# Side-chain swaps in a nanobody against a FAS1 domain

The target is a FAS1 domain-containing protein from Mucilaginibacter.

Target sequence: MKKLLFMLFIVTASGGLCAQKSFAQAPVLLSGINDESDYYKFAALVRSAGIEADLKTAGTYTSLAPHNVLFRNMAPEKLDSLQNDKAKLAMVLKAHIIKGKFTKADIIKKLSLGKGKATLTNLLGQPLKLSLGADKALVVTDIKGNKANFLKFDITDPQGVIHGIDNVLMIGK

Starting nanobody, numbered sequentially along the chain: QVQLVETGGGLVQPGGSLRLSCTASGFILSLIQVTWYRQAPGKQRELVAVIGNVGDKTNYTDSVRGRFTISRDNTKNMVYLQMNSLKPEDTAVYYCNVQGSPSWGQGTQVTVSS

Predicted complex (target, then binder):
């Protein structure tokens, strides 16, 4: 009886726990990236951009996360523009996100079937072209022709997979 | 075709210093974002430092912050990586490149051993 009353008081005092369970069932986006990761800045931006519904609609997704140094080295006016324009930030982040889970092995398989070339589609509906560079390293090319090398593969995430890249991908136009 | 060339590597004792140089033929380095990378044997290439083409803003990976300095000399069309307080874990082949470019030079070996 005391143990049951204690459990009921914990549950009642944790009415926030039921709300926390409902809140904790809402995913912490990109929870596979912690604050010690070289890709933390990307995850923090995704979490603050208000794109949770788009990611939920995608179900599973692959994120191409730029290295922290690339965000720190942005021109101050460009960084301020992104931080003050949530719609623009959301579009830039979705340019880095692909519907579906594509591990390194999955990408290599697609490249093998495509004779060293493959195309994936980001959440903006834009092509991301995958290819092998001169040293057989994996490269992604965005719709503007900007290229990025893959730095790290297969960072585990509950909603898919994360890969680290050495450039920021651009939105089209 | 742009070719970046790395020089200045060598053997150095822990705590020592080296300055790496990055030069280009047929390209003006001040117009691009230049990045230093390194690759230790059996490891993936990692980003070390970046210098921007707008205001020459610099940034570094956490493991080298405070010890390494990237800089640019536009009169010589060169980018440098000054490496101080070197540690054995800094041992790697160092590459400079245009950020995101899949075309790599030969690199320059840095070896830090007692």
């Amino acid at each position: 009886m005391k143990k049951l009353l204690f459990m009921l008081f914990i549950v009642t005092a944790s009415g926030g726990l039921c709300a926390q369970k409902s809140f904790a069932q809402a995913p912490v986006l990109l929870s596979g990236i912690n604050d010690e990761s070289d890709y933390y800045k990307f995850a923090a931006l995704v979490r603050s951009a208000g794109i949770e519904a788009d990611l939920k609609t995608a179900g599973t997704y692959t994120s191409l996360a730029p290295h922290n140094v690339l965000f720190r080295n942005m021109a101050p006016e460009k960084l301020d523009s992104l931080q003050n324009d949530k719609a623009k930030l959301a579009m830039v982040l979705k340019a880095h996100i692909i519907k579906g889970k594509f591990t390194k092995a999955d990408i290599i398989k697609k490249l093998s079937l495509g004779k060293g070339k493959a195309t994936l589609t980001n959440l903006l509906g834009q092509p991301l072209k995958l290819s092998l560079g001169a040293d057989k390293a994996l490269v992604v090319t965005d719709i503007k022709g900007n290229k990025a090398n893959f730095l790290k593969f297969d960072i585990t995430d509950p909603q898919g997979v994360i890969h680290g890249i050495d450039n920021v991908l651009m939105i089209g136009k | 075709q742009v070719q970046l060339v790395e020089t200045g590597g060598g053997l150095v004792q822990p705590g020592g210093s080296l300055r790496l140089s990055c030069t280009a033929s047929g390209f003006i380095l001040s117009l691009i974002q230049v990045t230093w990378y390194r690759q230790a044997p059996g490891k993936q290439r990692e980003l070390v430092a970046v210098i921007g083409n707008v205001g020459d803003k610099t940034n570094y990976t956490d493991s080298v912050r405070g010890r390494f300095t990237i800089s640019r000399d536009n009169t010589k069309n060169m980018v440098y990586l000054q490496m101080n307080s070197l540690k054995p874990e800094d041992t790697a082949v160092y590459y400079c490149n245009v950020q995101g470019s899949p075309s790599w030079g030969q690199g320059t070996q840095v070896t830090v051993s007692s």

All structures and binding effects here are computed, not measured in a laboratory.

## 1. N59R

Q: I'm tempted to drop N59R from the panel. Would that mean missing a better predicted binder?

A: No, predicted binding declines sharply. N59, in CDR2, packs against target R72 and N73, while the mutant has no reliable pose. A longer, positive side chain beside R72 may clash or be repelled. The starting design remains the reference, the best so far.

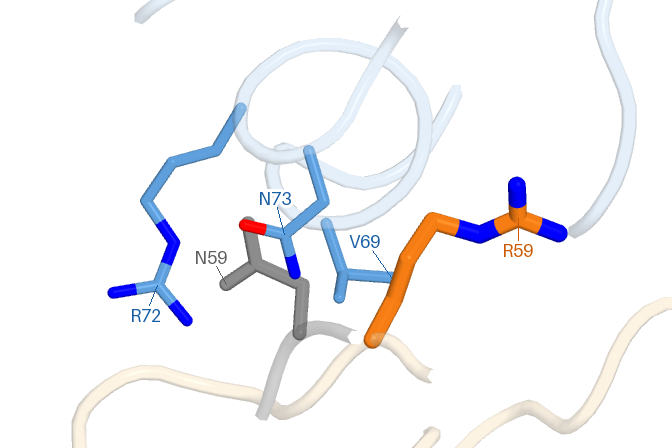
N59R near target V69, R72 and N73, with the old side chain gray, the new one orange and target residues blue. Throughout, dashed lines are the polar contacts of just the one model drawn; a bond that most other predictions lack is treated as absent in the text.

## 2. Q33R

Q: Is the predicted effect of Q33R on affinity positive, negative, or null?

A: Negative. Q33, in CDR1, only grazes target N73. The arginine mutant cannot be placed with confidence, so contacts offer no explanation, and the reference stands.

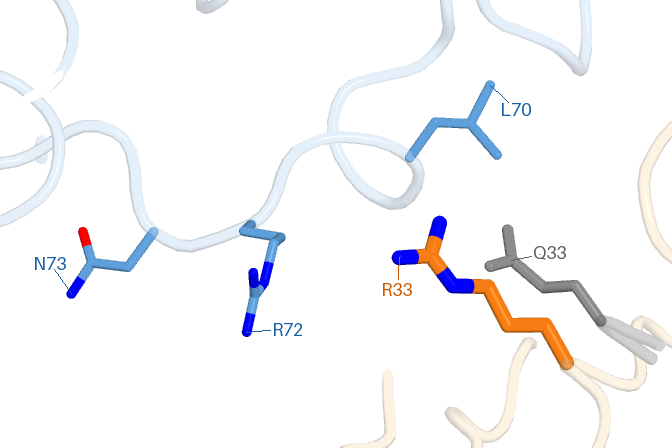
Q33R near target L70, R72 and N73.

## 3. Q99N

Q: Is modelled binding impaired by Q99N?

A: No, it's about the same. Q99, in CDR3, packs on target L70 and hydrogen-bonds to N167. The shorter asparagine bonds to the backbone of target D166 instead, and the nanobody's G100 backbone also bonds to D166.

Meanwhile, nanobody R45 loses its salt bridge to target D135, and P102 leaves target V139. Gains and losses may cancel. The reference keeps Q99.

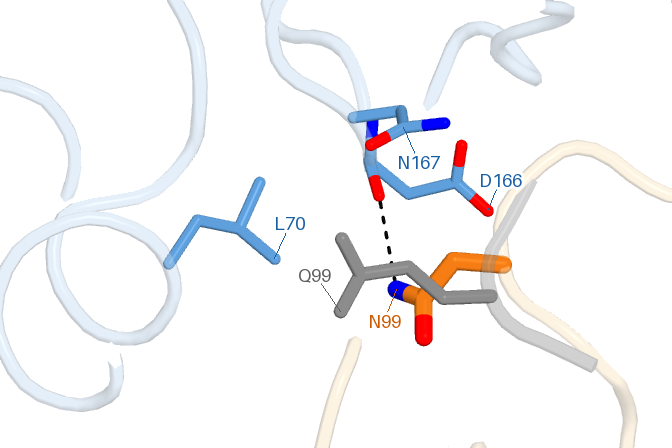
Q99N near target L70, D166 and N167.

## 4. K57R

Q: Is the K57R mutant predicted to hold onto the target as well as the reference?

A: Yes, and even better. K57, in CDR2, packs on target N73 and hydrogen-bonds to the backbone of R72 and M74. Arginine keeps the M74 bond and a bond from its own backbone to N73, and now packs on P76. Nanobody N59 also gains a hydrogen bond to target R72.

Arginine's broad, flat tip can both donate hydrogen bonds and lie against a surface, which may suit this stretch. K57R joins the reference.

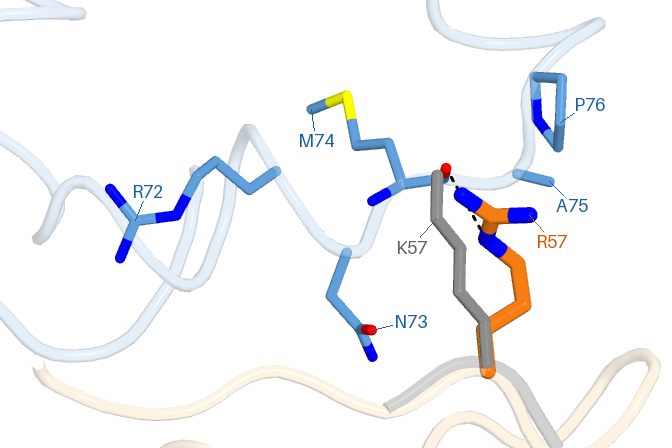
K57R beside target R72, N73, M74, A75 and P76.

## 5. G52S

Q: With G52S, is predicted binding tightened or loosened?

A: Tightened, and by a lot. Yet this CDR2 position only brushes target N73, as glycine or serine. Nearby, nanobody R57 gains packing on target A75 and loses its backbone bond to N73.

Those changes hardly explain so large a gain. Serine has less backbone freedom than glycine, so it may steady the loop. G52S is carried forward alongside K57R.

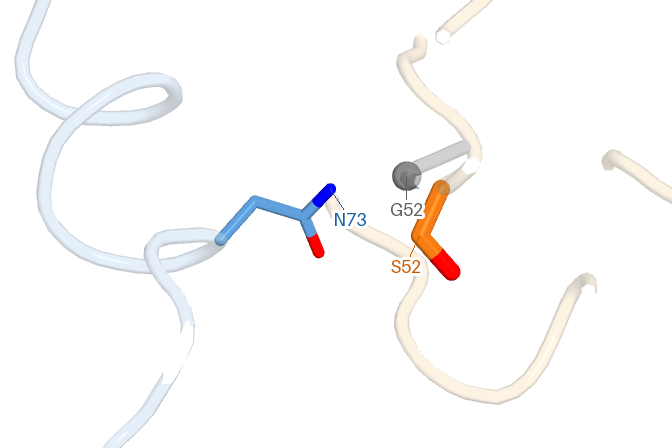
G52S near target N73.

## 6. Q33R with the new CDR2

Q: Suppose I drop Q33R, now on the K57R/G52S reference. Would I miss a better predicted binder?

A: No, predicted binding falls steeply. Where glutamine skims target N73, arginine reaches N167 and the D166 backbone, hydrogen-bonding to both. But nanobody T58 and N59 lose contacts with target N73, and Q44 leaves target F153.

The new bonds seem to come at the expense of the fit elsewhere. Q33 stays.

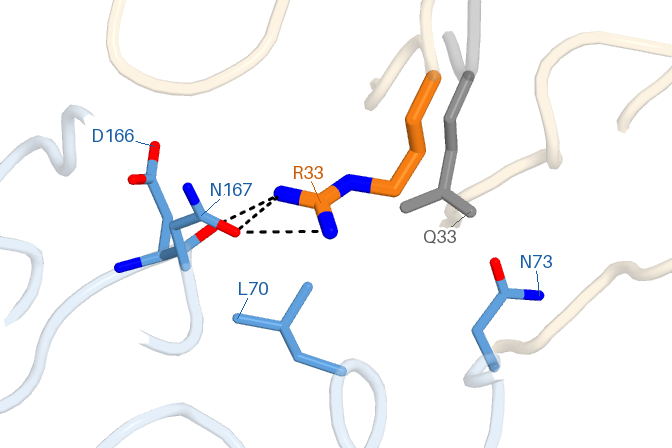
Q33R among target L70, N73, D166 and N167.

## 7. N53D

Q: Does N53D have a positive, negative, or null effect on computed affinity?

A: Strongly negative. Neither residue at this CDR2 position touches the target consistently. Nanobody Q33 even gains a hydrogen bond to target N73, and L47 gains packing on L70.

The contacts don't account for the drop, though the added charge might disturb the loop. The swap is discarded.

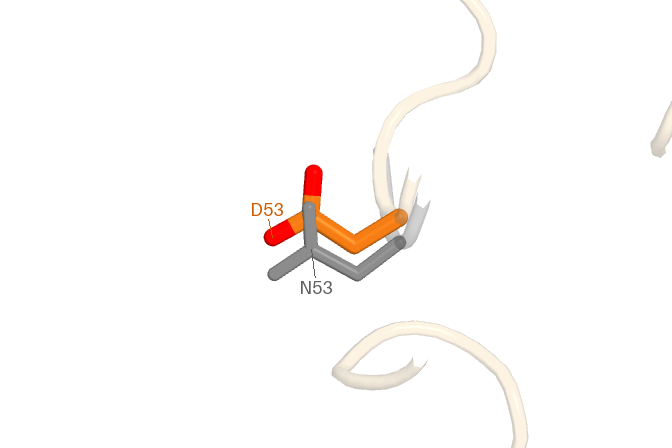
N53D, with no target residue close enough to draw.

## 8. G100D

Q: Does G100D impair predicted binding?

A: Yes, severely. G100, in CDR3, lies lightly against target K147, A148, N149 and D166, whereas aspartate just grazes K147. Some contacts appear elsewhere, but nanobody T58 loses its backbone bond to target N73, and Q99 leaves L70.

There may be little room for a side chain here, especially an acidic one near target D166. The reference keeps glycine.

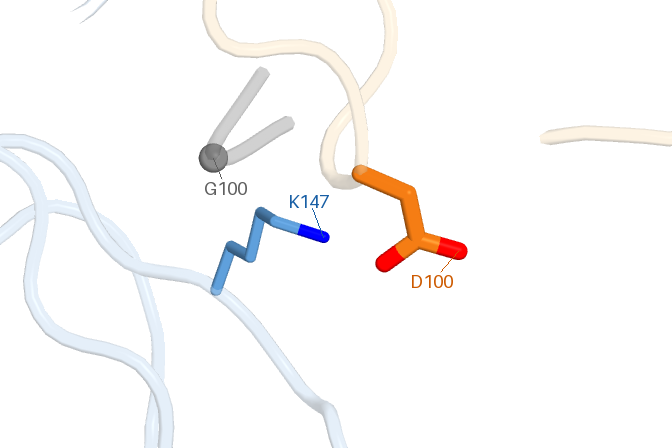
G100D near target K147, with the old binder laid onto the new pose.

## 9. V50A

Q: Does the V50A mutant still hold on as well in the model?

A: No, far less well. V50, in CDR2, packs against target V69 and N73, which alanine scarcely reaches. Nanobody R57 gains packing on target P76, but the hydrogen bonds from T58 to target N73 and N59 to target R72 disappear.

Valine's branched, nonpolar side chain probably fills a space against this helix and supports the surrounding bonds. V50 is retained.

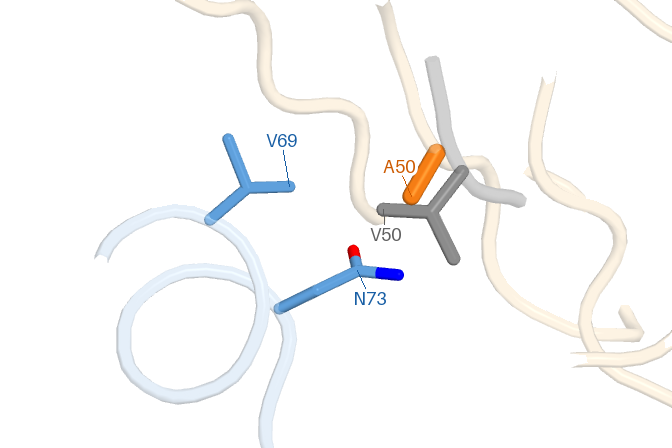
V50A opposite target V69 and N73.

## 10. G100E

Q: Does G100E tighten or loosen modelled binding?

A: It loosens it greatly. Glycine's light contacts with target K147, A148, N149 and D166 give way to a complex with no dependable pose. Like the aspartate result, this suggests that bulk, negative charge or lost flexibility is costly here. The reference is unchanged.

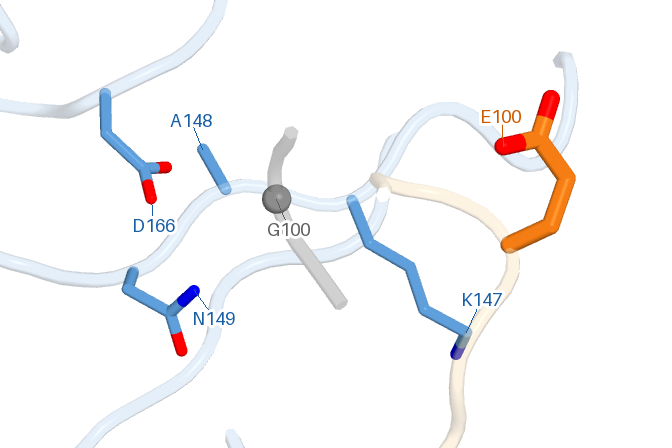
G100E near target K147, A148, N149 and D166, with the mutant laid onto the earlier design's pose.

## 11. Q99Y

Q: If I leave Q99Y off the panel, do I lose a better predicted binder?

A: No, predicted binding is much weaker. Glutamine packs on target L70 and N167 and hydrogen-bonds to N167, while tyrosine makes only glancing contact with N167. A rigid ring apparently fits poorly where a slimmer amide can bond. The swap is not kept.

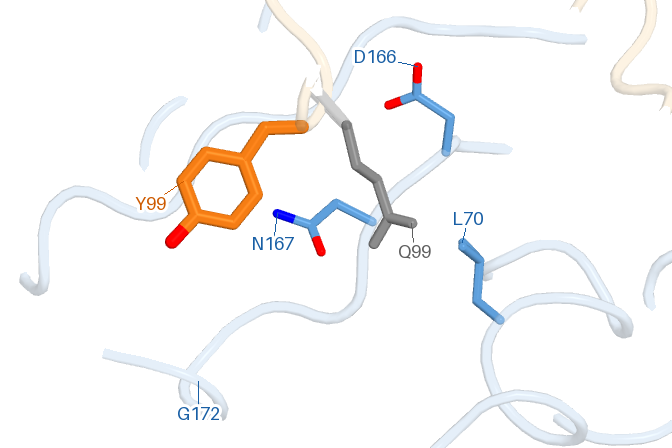
Q99Y near target L70, D166, N167 and G172.

## 12. Q99N with the new CDR2

Q: On the K57R/G52S reference, is the predicted effect of Q99N positive, negative, or null?

A: Positive. Asparagine gives up glutamine's L70 packing and N167 hydrogen bond, but still packs on target N167 and bonds to the D166 backbone. The nanobody's G100 backbone again bonds to D166, although Q44 leaves target F153 and P102 loosens from V139 and K147.

The shorter amide may seat CDR3 better against D166. Since it made little difference in the starting design, its value seems to depend on the rest of the nanobody. Q99N joins the reference.

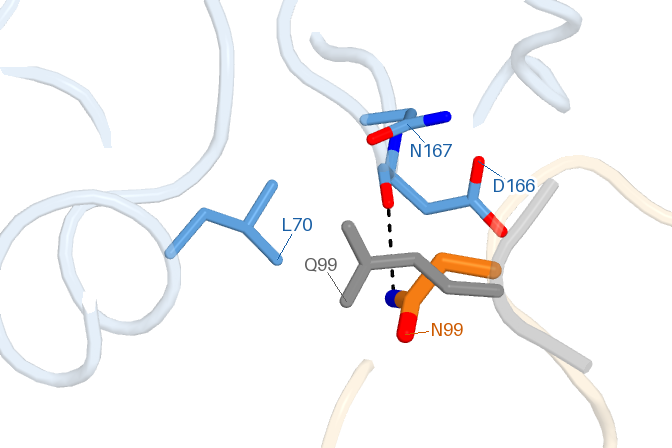
Q99N beside target L70, D166 and N167.

## 13. S101N

Q: Is computed binding impaired by S101N?

A: Yes, impaired. S101, in CDR3, hydrogen-bonds through its backbone to target N149, which asparagine only brushes. Nanobody N99 and G100 also lose their bonds to target D166.

The larger side chain may shift the loop, and new packing by nanobody L47 and P102 doesn't appear to compensate. S101 stays.

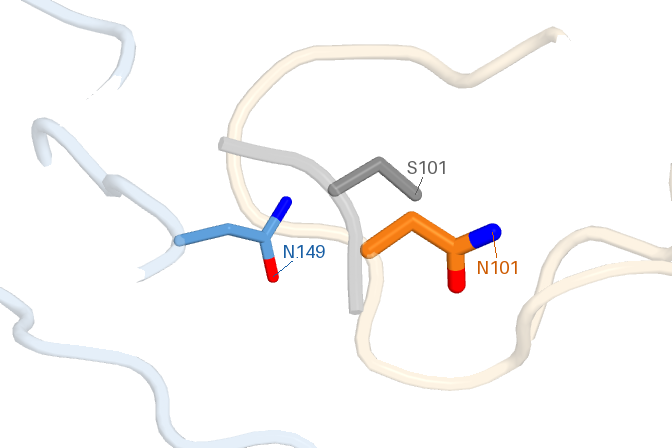
S101N next to target N149.

## 14. S101T

Q: Is the S101T mutant expected to grip the target as well as the reference?

A: No, less well. Threonine preserves the backbone bond to target N149, and nanobody N99 gains packing on target D166, so the contacts leave the decline unexplained. Both replacements are larger than serine, hinting that size matters. Serine remains.

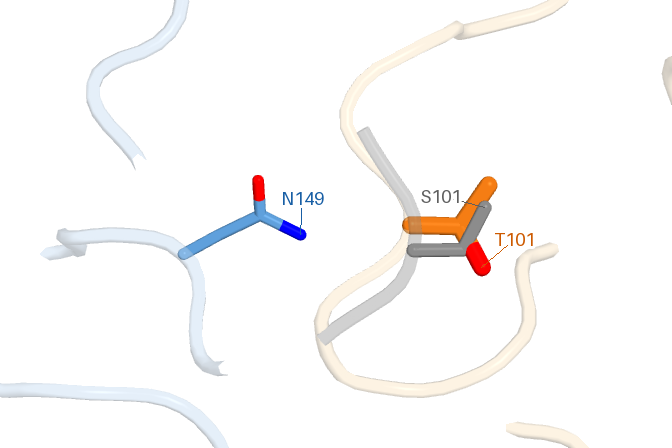
S101T next to target N149.

## 15. Q33R with N99 in place

Q: With Q33R on the current reference, is predicted binding tightened or loosened?

A: Loosened considerably. Glutamine lightly touches target L70 and N73, while arginine hydrogen-bonds to N167. Nanobody R57 regains its backbone bond to target N73, but T58 loses its own. The salt bridge from nanobody D62 to target R72 also goes, as does the G100 bond to target D166.

Arginine has fared worse in each background, perhaps because accommodating it displaces the nanobody. Q33 is kept.

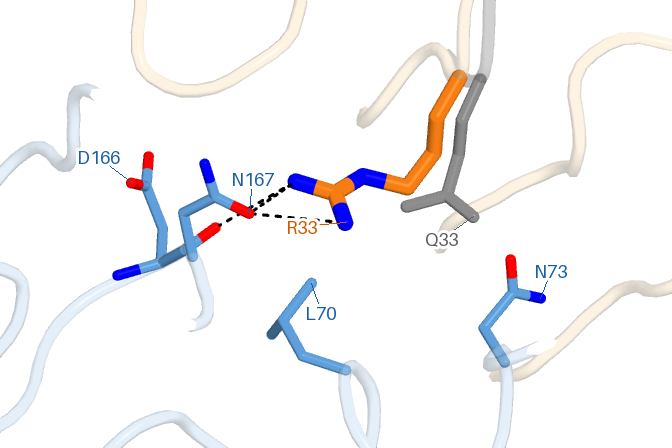
Q33R among target L70, N73, D166 and N167.

## 16. P102T

Q: I'm tempted to skip P102T. Would I be passing up a better predicted binder?

A: No, predicted binding drops markedly. P102, in CDR3, skims the target around G133, V139 and K147. Threonine packs more firmly on V139 and K147, and nanobody Q44 picks up target F150, L151 and F153. However, N99 and G100 lose their bonds to target D166, and N99 leaves N167.

Proline's ring restricts the backbone and may hold the loop in shape for those contacts. The reference keeps it.

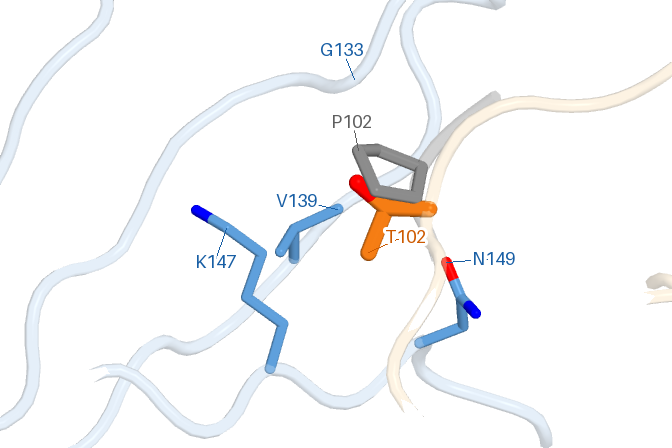
P102T near target G133, V139, K147 and N149.

## 17. I28T

Q: Is the effect of I28T on modelled affinity positive, negative, or null?

A: Essentially null. Neither isoleucine nor the more polar threonine makes lasting target contact from this CDR1 position, which is consistent with the result. The reference keeps I28.

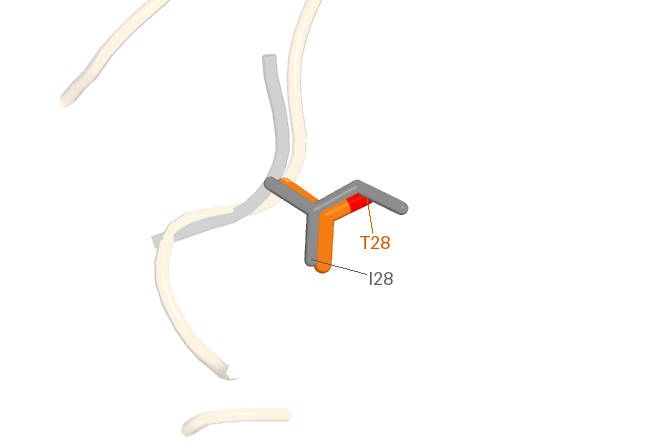
I28T, with no target residue within drawing range.

## 18. R57T

Q: Is predicted binding impaired by R57T?

A: Yes, heavily. In the reference, R57 hydrogen-bonds to the backbone of target N73 and packs on M74 and A75. Threonine merely grazes N73. Nanobody V50 also loses its N73 packing, and N59 its bond to target R72.

Lysine and arginine both reach this target loop, and threonine is probably too short. R57 stays.

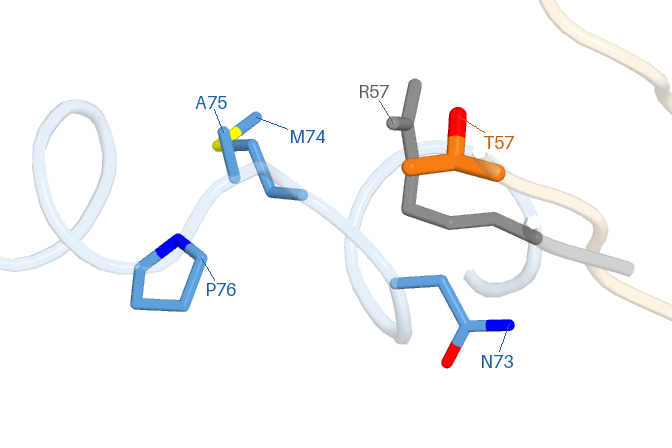
R57T near target N73, M74, A75 and P76.

## The resulting design

The best design combines G52S, K57R and Q99N. It is predicted to bind far better than the start, with a confidently modelled interface.

Final sequence: QVQLVETGGGLVQPGGSLRLSCTASGFILSLIQVTWYRQAPGKQRELVAVISNVGDRTNYTDSVRGRFTISRDNTKNMVYLQMNSLKPEDTAVYYCNVNGSPSWGQGTQVTVSS

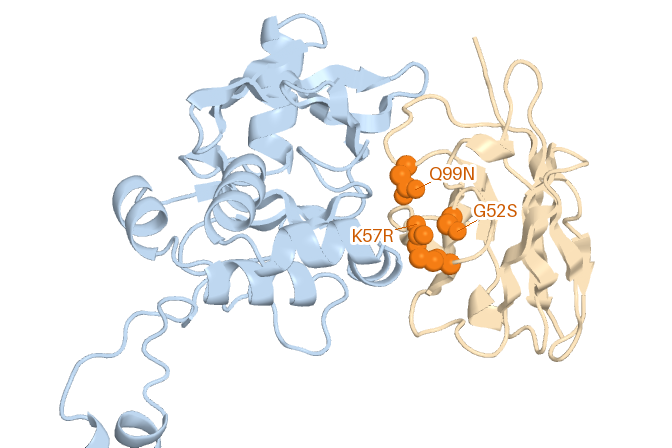
The whole final complex, with the target pale blue, the nanobody pale orange and side chains that differ from the start as orange spheres.

## What this target wants

Along target V69 to A75, the predictions favor a close-fitting CDR2: nonpolar valine at 50, long arginine at 57 and neutral asparagine at 59. They also favor serine over glycine at 52, despite its minimal contact. In the framework, L47 packs on target H67 and V69, D62 pairs with R72, Y37 contacts L151 and D166, and W104 rests on D135 and N149, though none of these was varied.

Against target N149, D166 and N167, the predictions favor a compact CDR3: a short amide at 99, glycine at 100, serine at 101 and proline at 102. Its hydrogen bonds there all involve the backbone of one partner or the other, so loop shape probably matters as much as side-chain chemistry.

The predictions argue against arginine at 33 or 59, aspartate at 53, acidic residues at 100, tyrosine at 99, larger residues at 101, threonine at 102, and short side chains at 50 or 57. A new contact is not enough on its own, since several mutants gain one while losing the hydrogen bonds to target R72, N73 or D166.